Editing a nanobody against a DUF488 domain-containing protein

The target was a DUF488 domain-containing protein from an uncultured bacterium. Its site combined helix, strand and loop, with hydrophobic side chains lying among charged ones. All structures and binding effects described here were computed, and none was measured.

The target sequence was: MLRSKCILSEKEESDWLRVSIMSRHTLKDWKTPDKRITPELYDSHLTEFAPLPAMVWKYYRDEIDFETYKAEYLEHLKENVKEKVIDLISLAMKIDITLLCIEESPEFCHRKILAEYAHELAQELMVGMKVEIR

The starting nanobody was: QVQLQESGGGLVEAGGSLRLSCLGSGLFSSLYPVGWFRQAPGKEREFVASINSGGSGTNYADSVKGRFTISRDNAKNTVYLQMSSLKPEDTAVYYCAGVRLYTDVVWGQGTQVTVSS

This is the structural model for those sequences.
């Protein structure tokens, strides 16, 4: 099963494997460690599923809106990350995986975008992967 | 090829202690997160504890919290599960699982733990 949730939300027994897909575990300066993000919160940090830094910076500076950010992130997934998303789907059929980002709500977070893309791709591959987005 | 082998299971009286080991071979070593799971007869496999590759991040099932401790010695490619205050409800086959990046899960063959009342 593939899940997503906020990295700071309460940990559950069903969360393992807990995978951070954040571009960084630092403050916005990309240097200072974010004290809220401690090692026990995740089992792995896989930045290959994170938005590219340039995309993150454009969104933070209000140079693009969320719909443009979503479209660029989806394009990046389809063009550059698709094979790794297929690997993620295969892994999610063997164990439960929980994708983690910092945003409390999934509505404006790449974790929802990735989970929905993975679900759609699994359906195209005729694989019955379950998805839970939080 | 990466392989996991559990050891340290056996028969123990309630209130006793056991230390399980999960020995990795090949390239499984310190780069992989490891989880311990258990399966009692007629039940589904359930999560027990996990440890990240660095050893600093650990998690426990509520049923074992405060009684079990997971640790790792990366120089020996080994993950340990120290079990104390054992109960008959802890009786199960214990499996370790390691995740090879995002490509596959490697499971050990399991070790039997039997806790007598």
């Amino acid at each position: 099963m593939l899940r997503s949730k906020c990295i700071l939300s309460e940990k559950e027994e069903s969360d393992w494997l807990r995978v951070s897909i954040m571009s960084r575990h630092t403050l916005k300066d990309w240097k200072t460690p974010d004290k809220r993000i401690t090692p026990e919160l995740y089992d792995s940090h896989l930045t290959e599923f994170a938005p590219l830094p340039a995309m993150v910076w454009k969104y933070y500076r209000d140079e693009i809106d969320f719909e443009t950010y979503k479209a660029e992130y989806l394009e990046h997934l389809k063009e550059n990350v698709k094979e790794k998303v297929i690997d993620l789907i295969s892994l999610a059929m063997k164990i439960d995986i929980t994708l983690l980002c910092i945003e409390e709500s999934p509505e404006f977070c790449h974790r929802k975008i990735l989970a929905e893309y993975a679900h759609e791709l699994a359906q195209e591959l005729m694989v019955g992967m379950k998805v839970e987005i939080r | 090829q990466v392989q996991l082998q559990e050891s340290g299971g056996g028969l123990v009286e309630a209130g006793g202690s056991l230390r399980l080991s999960c020995l990795g071979s090949g390239l499984f070593s310190s780069l992989y997160p490891v989880g311990w799971f258990r399966q009692a007869p007629g039940k589904e496999r359930e999560f027990v504890a996990s440890i990240n590759s660095g050893g600093s991040g650990t998690n426990y099932a509520d049923s074992v919290k405060g009684r079990f401790t997971i640790s790792r010695d990366n120089a020996k490619n080994t993950v340990y599960l120290q079990m104390s205050s054992l109960k008959p409800e802890d009786t199960a086959v214990y499996y370790c699982a390691g995740v090879r990046l995002y490509t596959d899960v490697v499971w050990g063959q399991g070790t039997q733990v039997t806790v007598s009342s």

Numbering runs sequentially along each chain, without an antibody scheme. In the starting model, the nanobody's framework residues Phe37 and Phe47 lay against target Trp16, CDR2 met the region around target Pro39, and CDR3 reached target Leu17, Leu46 and Leu91. Each trial edited the nanobody and was compared with the baseline, the best design up to that point.

Trial 1 combined p.Asn52Ser in CDR2 with p.Val99Asn in CDR3 and gave a far poorer predicted binder. Asn52 had hydrogen-bonded to the backbone of target Pro39 and rested against target Asp43, while Val99 sat among target Trp16, Leu17 and Leu91. The variant could not be placed reliably. A shortened hydrogen-bonding group or an amide in greasy surroundings could each have been responsible.

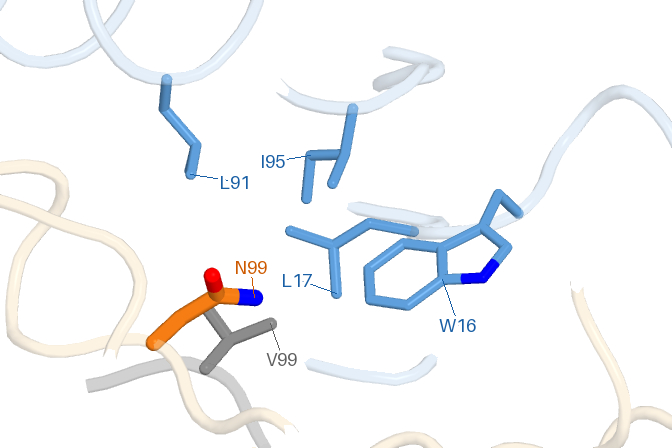
The p.Val99Asn edit beside target Trp16, Leu17, Leu91 and Ile95, with the old side chain gray, the new one orange and target residues blue. In every panel, a dashed line is a polar contact in that particular model; the text counts only contacts that most of the models share.

In trial 2, p.Asn52Thr alone was predicted to be very harmful, leaving no dependable binding arrangement. Threonine can donate a hydrogen bond, but its shorter side chain probably could not reach the target's Pro39 backbone as the amide had.

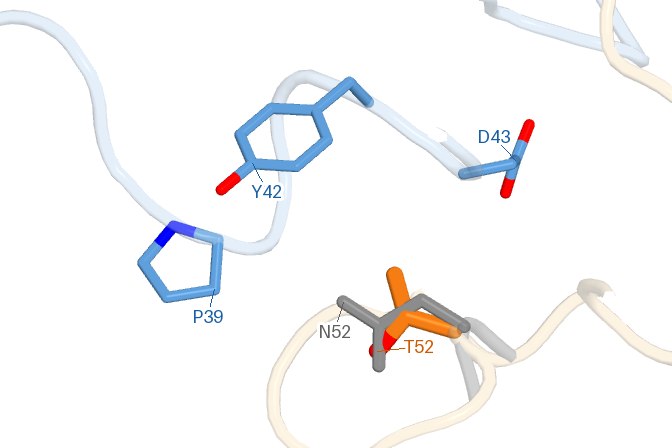
The p.Asn52Thr variant laid onto the baseline structure, near target Pro39, Tyr42 and Asp43.

Trial 3, p.Tyr32Val in CDR1, was predicted to be harmless but brought no gain. Neither side chain touched the target consistently, so the ring appeared dispensable.

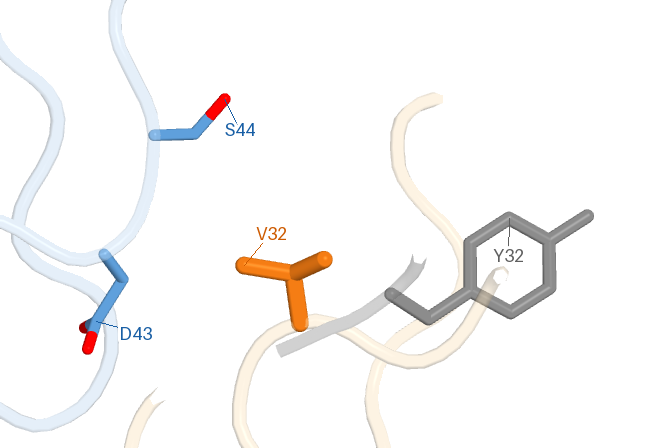
The p.Tyr32Val edit with target Asp43 and Ser44.

Trial 4 made p.Ser56Asp in CDR2, which was expected to neither help nor hurt. Aspartate lay against target Pro39 as serine had, and nanobody Ser53 gained hydrogen bonds to the backbone of target Asp43. These did not translate into an advantage, so the baseline stayed.

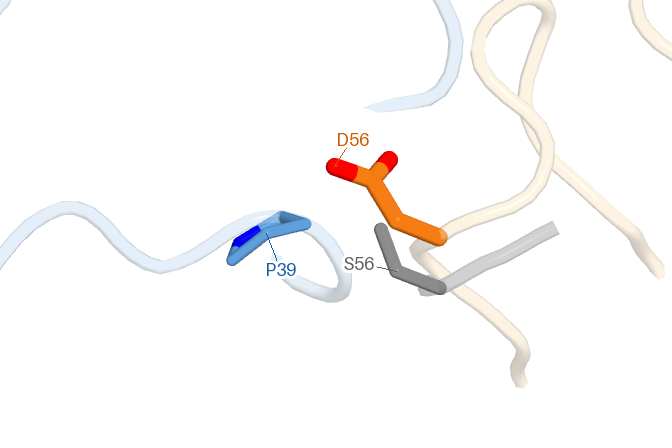
The p.Ser56Asp edit with target Pro39.

Trial 5 paired p.Val99Leu with p.Tyr102Met, both in CDR3, and was expected to hurt badly. Tyr102 had lain across target Leu46, Glu48, Phe49 and Asp87, hydrogen-bonding to Glu48. Both replacements were hydrophobic, yet no convincing complex emerged, suggesting that shape mattered at one or both positions.

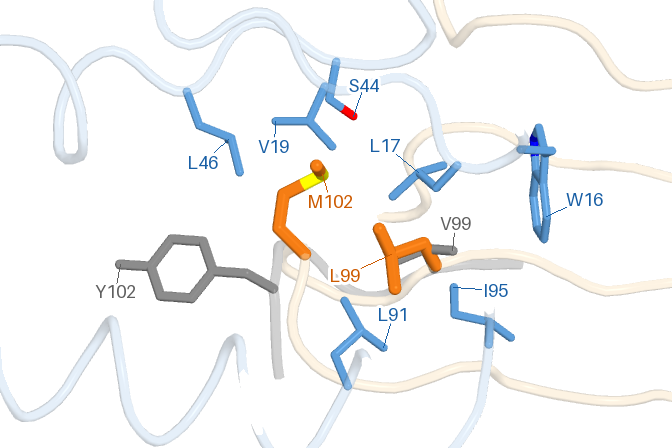
The p.Val99Leu and p.Tyr102Met variant laid onto the baseline structure, with target residues including Trp16, Leu17, Leu46 and Leu91.

Trial 6, p.Val99Leu with p.Tyr102Gly, produced a much poorer predicted binder with no settled position on the target. Glycine offered nothing to cover target Leu46 and Phe49. The leucine shared with the previous trial was also suspect, though it had not been tested alone.

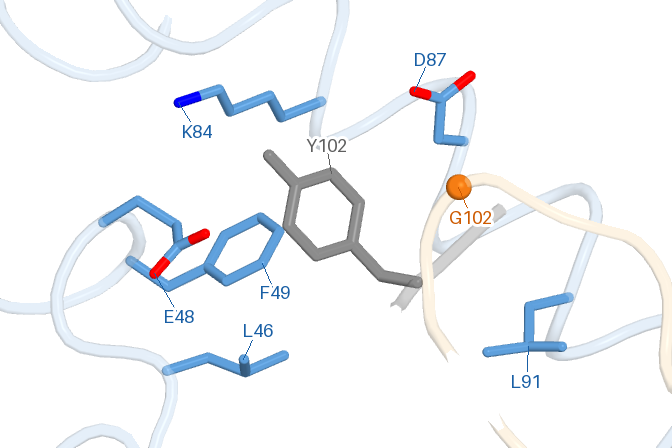
The p.Tyr102Gly edit laid onto the baseline structure, with target residues including Leu46, Glu48, Phe49 and Asp87.

In trial 7, p.Gly35Ala in CDR1 together with p.Val99Tyr was predicted to be severely harmful. Gly35 had only grazed target Trp16. The variant found no reliable fit, perhaps because tyrosine crowded the space valine had occupied, but the two edits could not be separated.

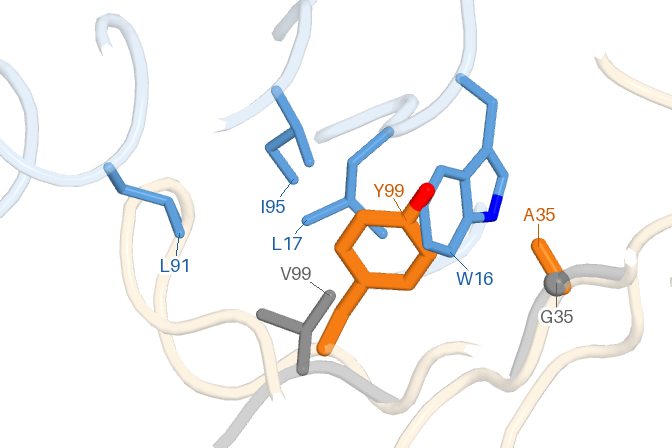
The p.Gly35Ala and p.Val99Tyr variant laid onto the baseline structure, near target Trp16, Leu17, Leu91 and Ile95.

Trial 8, p.Arg100Asp in CDR3, left predicted binding about level and was not kept. Neither residue engaged the target steadily, which may explain why reversing the charge mattered so little. Nearby, nanobody Leu101 picked up target Leu17, while nanobody Tyr102 slipped off target Phe49 and Asp87.

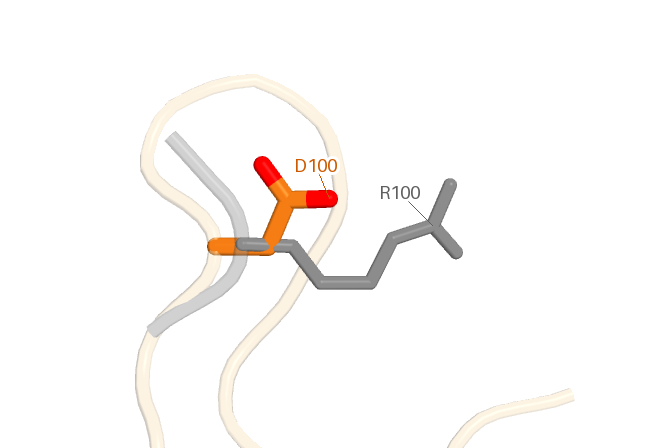
The p.Arg100Asp edit, with no target residue close enough to draw.

For trial 9 the edit was p.Asn52Val, and it was expected to hurt greatly. Valine has no polar group to offer the backbone of target Pro39, and the model lost any clear placement. Together with the threonine result, this suggested that the position needed the amide's reach, or disliked branching close to the backbone.

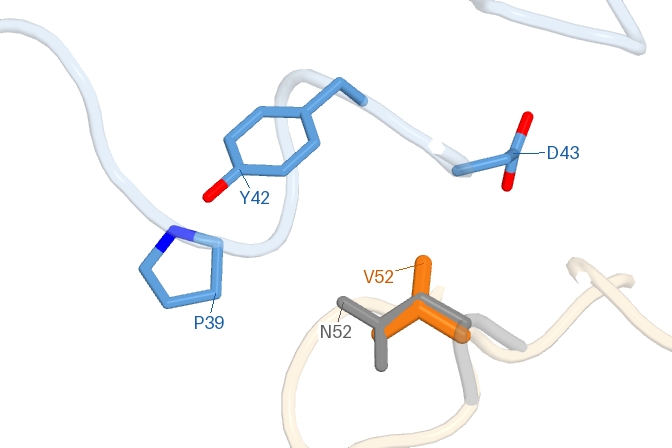
The p.Asn52Val variant laid onto the baseline structure, near target Pro39, Tyr42 and Asp43.

Trial 10 introduced p.Asn59Gly in CDR2, a far poorer predicted binder. Asn59 had both leaned on and hydrogen-bonded to target Lys11, and without it the complex became uncertain. Glycine may have removed an anchor, loosened the nanobody's backbone, or both.

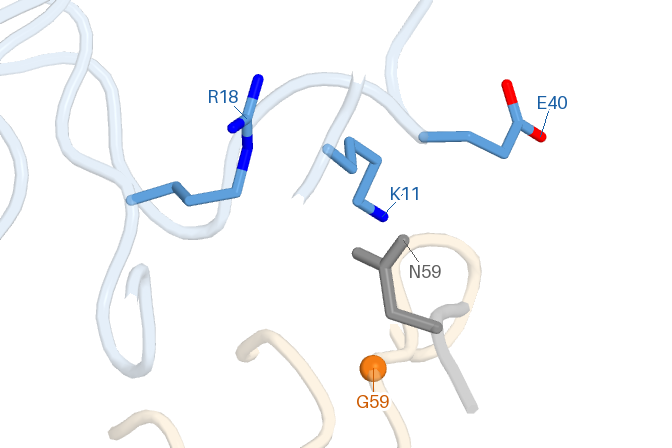
The p.Asn59Gly edit with target Lys11, Arg18 and Glu40.

Trial 11 joined p.Tyr32Val to p.Pro33Ala in CDR1, and the pair was predicted to be helpful. Val32 now brushed target Leu17, Asp43 and Ser44. Ala33 kept proline's contact with target Asp43 but not the one with Leu17. Elsewhere, nanobody Ser56 met target Glu40, and nanobody Asn59 hydrogen-bonded to the backbone of target Glu12. Nanobody Tyr102 stopped packing against target Glu48, and nanobody Asp104 lost its salt bridge to target Lys94.

Since valine alone had been neutral, the gain apparently needed alanine, by itself or in combination. Removing the proline ring may have let the nanobody seat differently. Both edits entered the baseline.

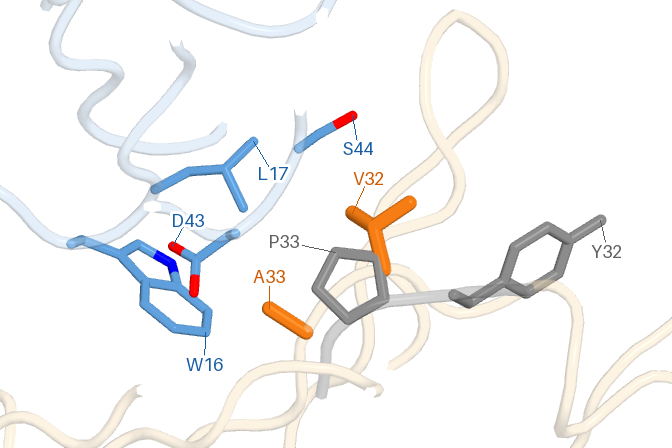
The p.Tyr32Val and p.Pro33Ala edits with target Trp16, Leu17, Asp43 and Ser44.

Trial 12, p.Tyr102Leu, gave a better predicted binder and was carried forward. In the baseline, tyrosine had hydrogen-bonded to target Glu48 and touched target Phe49, Lys84 and Asp87. Leucine gave up the hydrogen bond and the lysine contact, kept the other two, and added target Leu46 and Leu88. A compact aliphatic group seemingly suited this hydrophobic patch. The earlier methionine and glycine variants had both carried Leu99, so they were not clean comparisons.

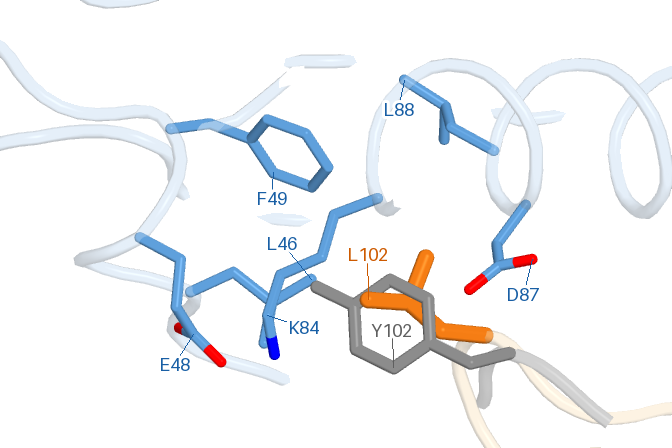
The p.Tyr102Leu edit with target Leu46, Glu48, Phe49, Lys84, Asp87 and Leu88.

Trial 13 combined p.Gly35Phe with p.Val99Ile and was predicted to be very harmful. Gly35 had been skimming target Trp16, and Val99 nestled against target Trp16, Leu17, Leu91 and Ile95. No trustworthy complex resulted. Enlarging both residues may have overfilled the space around the tryptophan, though either could have been enough.

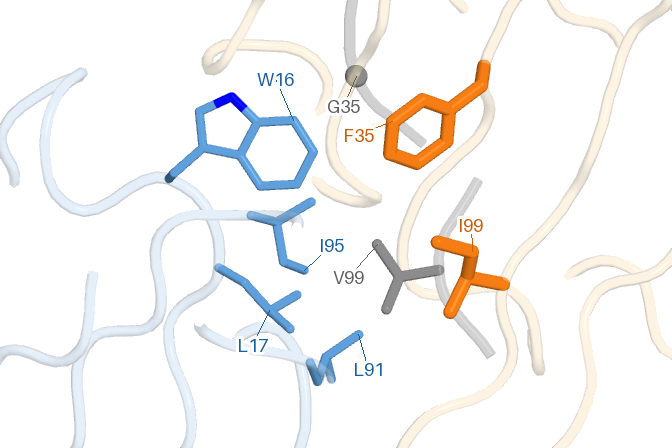
The p.Gly35Phe and p.Val99Ile edits with target Trp16, Leu17, Leu91 and Ile95.

In trial 14, p.Gly35Leu was expected to help, and it joined the baseline. Where glycine had scarcely reached target Trp16, leucine pressed against both Trp16 and Ile95. Nanobody Phe37 also gained target Ile95 and nanobody Val105 gained target Lys94, while nanobody Ala33, Ser50 and Val99 lost contact with the tryptophan. Leucine probably filled a hydrophobic gap. There was evidently room here, at least with Val99 retained, which neither earlier variant at position 35 had done.

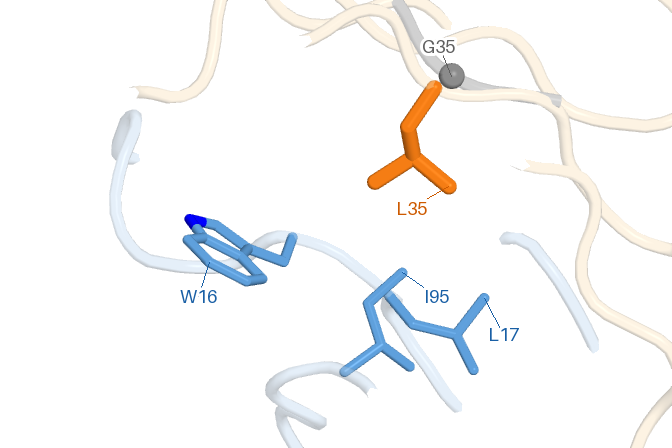
The p.Gly35Leu edit with target Trp16, Leu17 and Ile95.

Trial 15, p.Asp104Leu in CDR3, yielded a poorer predicted binder and was dropped. Aspartate had only lightly touched target Leu91 and Lys94, and leucine made no lasting contact. So small a change in contacts hardly explained the result, although a looser attraction to the lysine may have been lost.

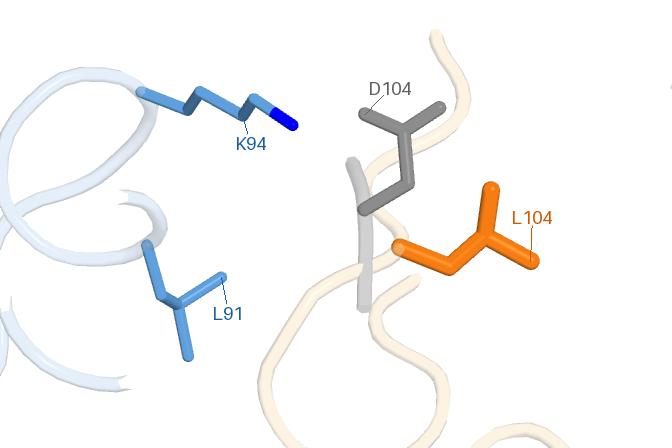
The p.Asp104Leu edit with target Leu91 and Lys94.

The best design overall came from trial 14 and carried p.Tyr32Val, p.Pro33Ala, p.Gly35Leu and p.Tyr102Leu. It was a far better predicted binder than the start, with a confidently modelled interface.

Its sequence was: QVQLQESGGGLVEAGGSLRLSCLGSGLFSSLVAVLWFRQAPGKEREFVASINSGGSGTNYADSVKGRFTISRDNAKNTVYLQMSSLKPEDTAVYYCAGVRLLTDVVWGQGTQVTVSS

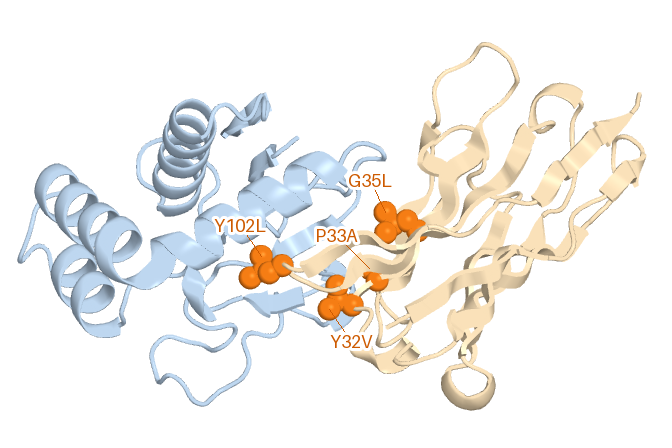
The final complex, with the target pale blue, the nanobody pale orange and the changed side chains as orange spheres.

The predictions favored well-fitted hydrophobic side chains on two target patches. Nanobody Leu35, Phe37, Phe47 and Val99 covered the one formed by Trp16, Leu17, Leu91 and Ile95, while nanobody Leu102 occupied the one around Leu46, Phe49 and Leu88. They also favored the small Val32 and Ala33 pair beside target Asp43 and Ser44, and asparagines at 52 and 59 to hydrogen-bond with the target's backbone at Pro39, Tyr42 and Glu12. Nanobody positions 56 and 100 tolerated aspartate without benefit.

The edits to avoid, on these predictions, were shortening either asparagine and replacing Asp104 with leucine. Val99 was also best left alone, since every variant that changed it fared much worse, although each carried a second edit.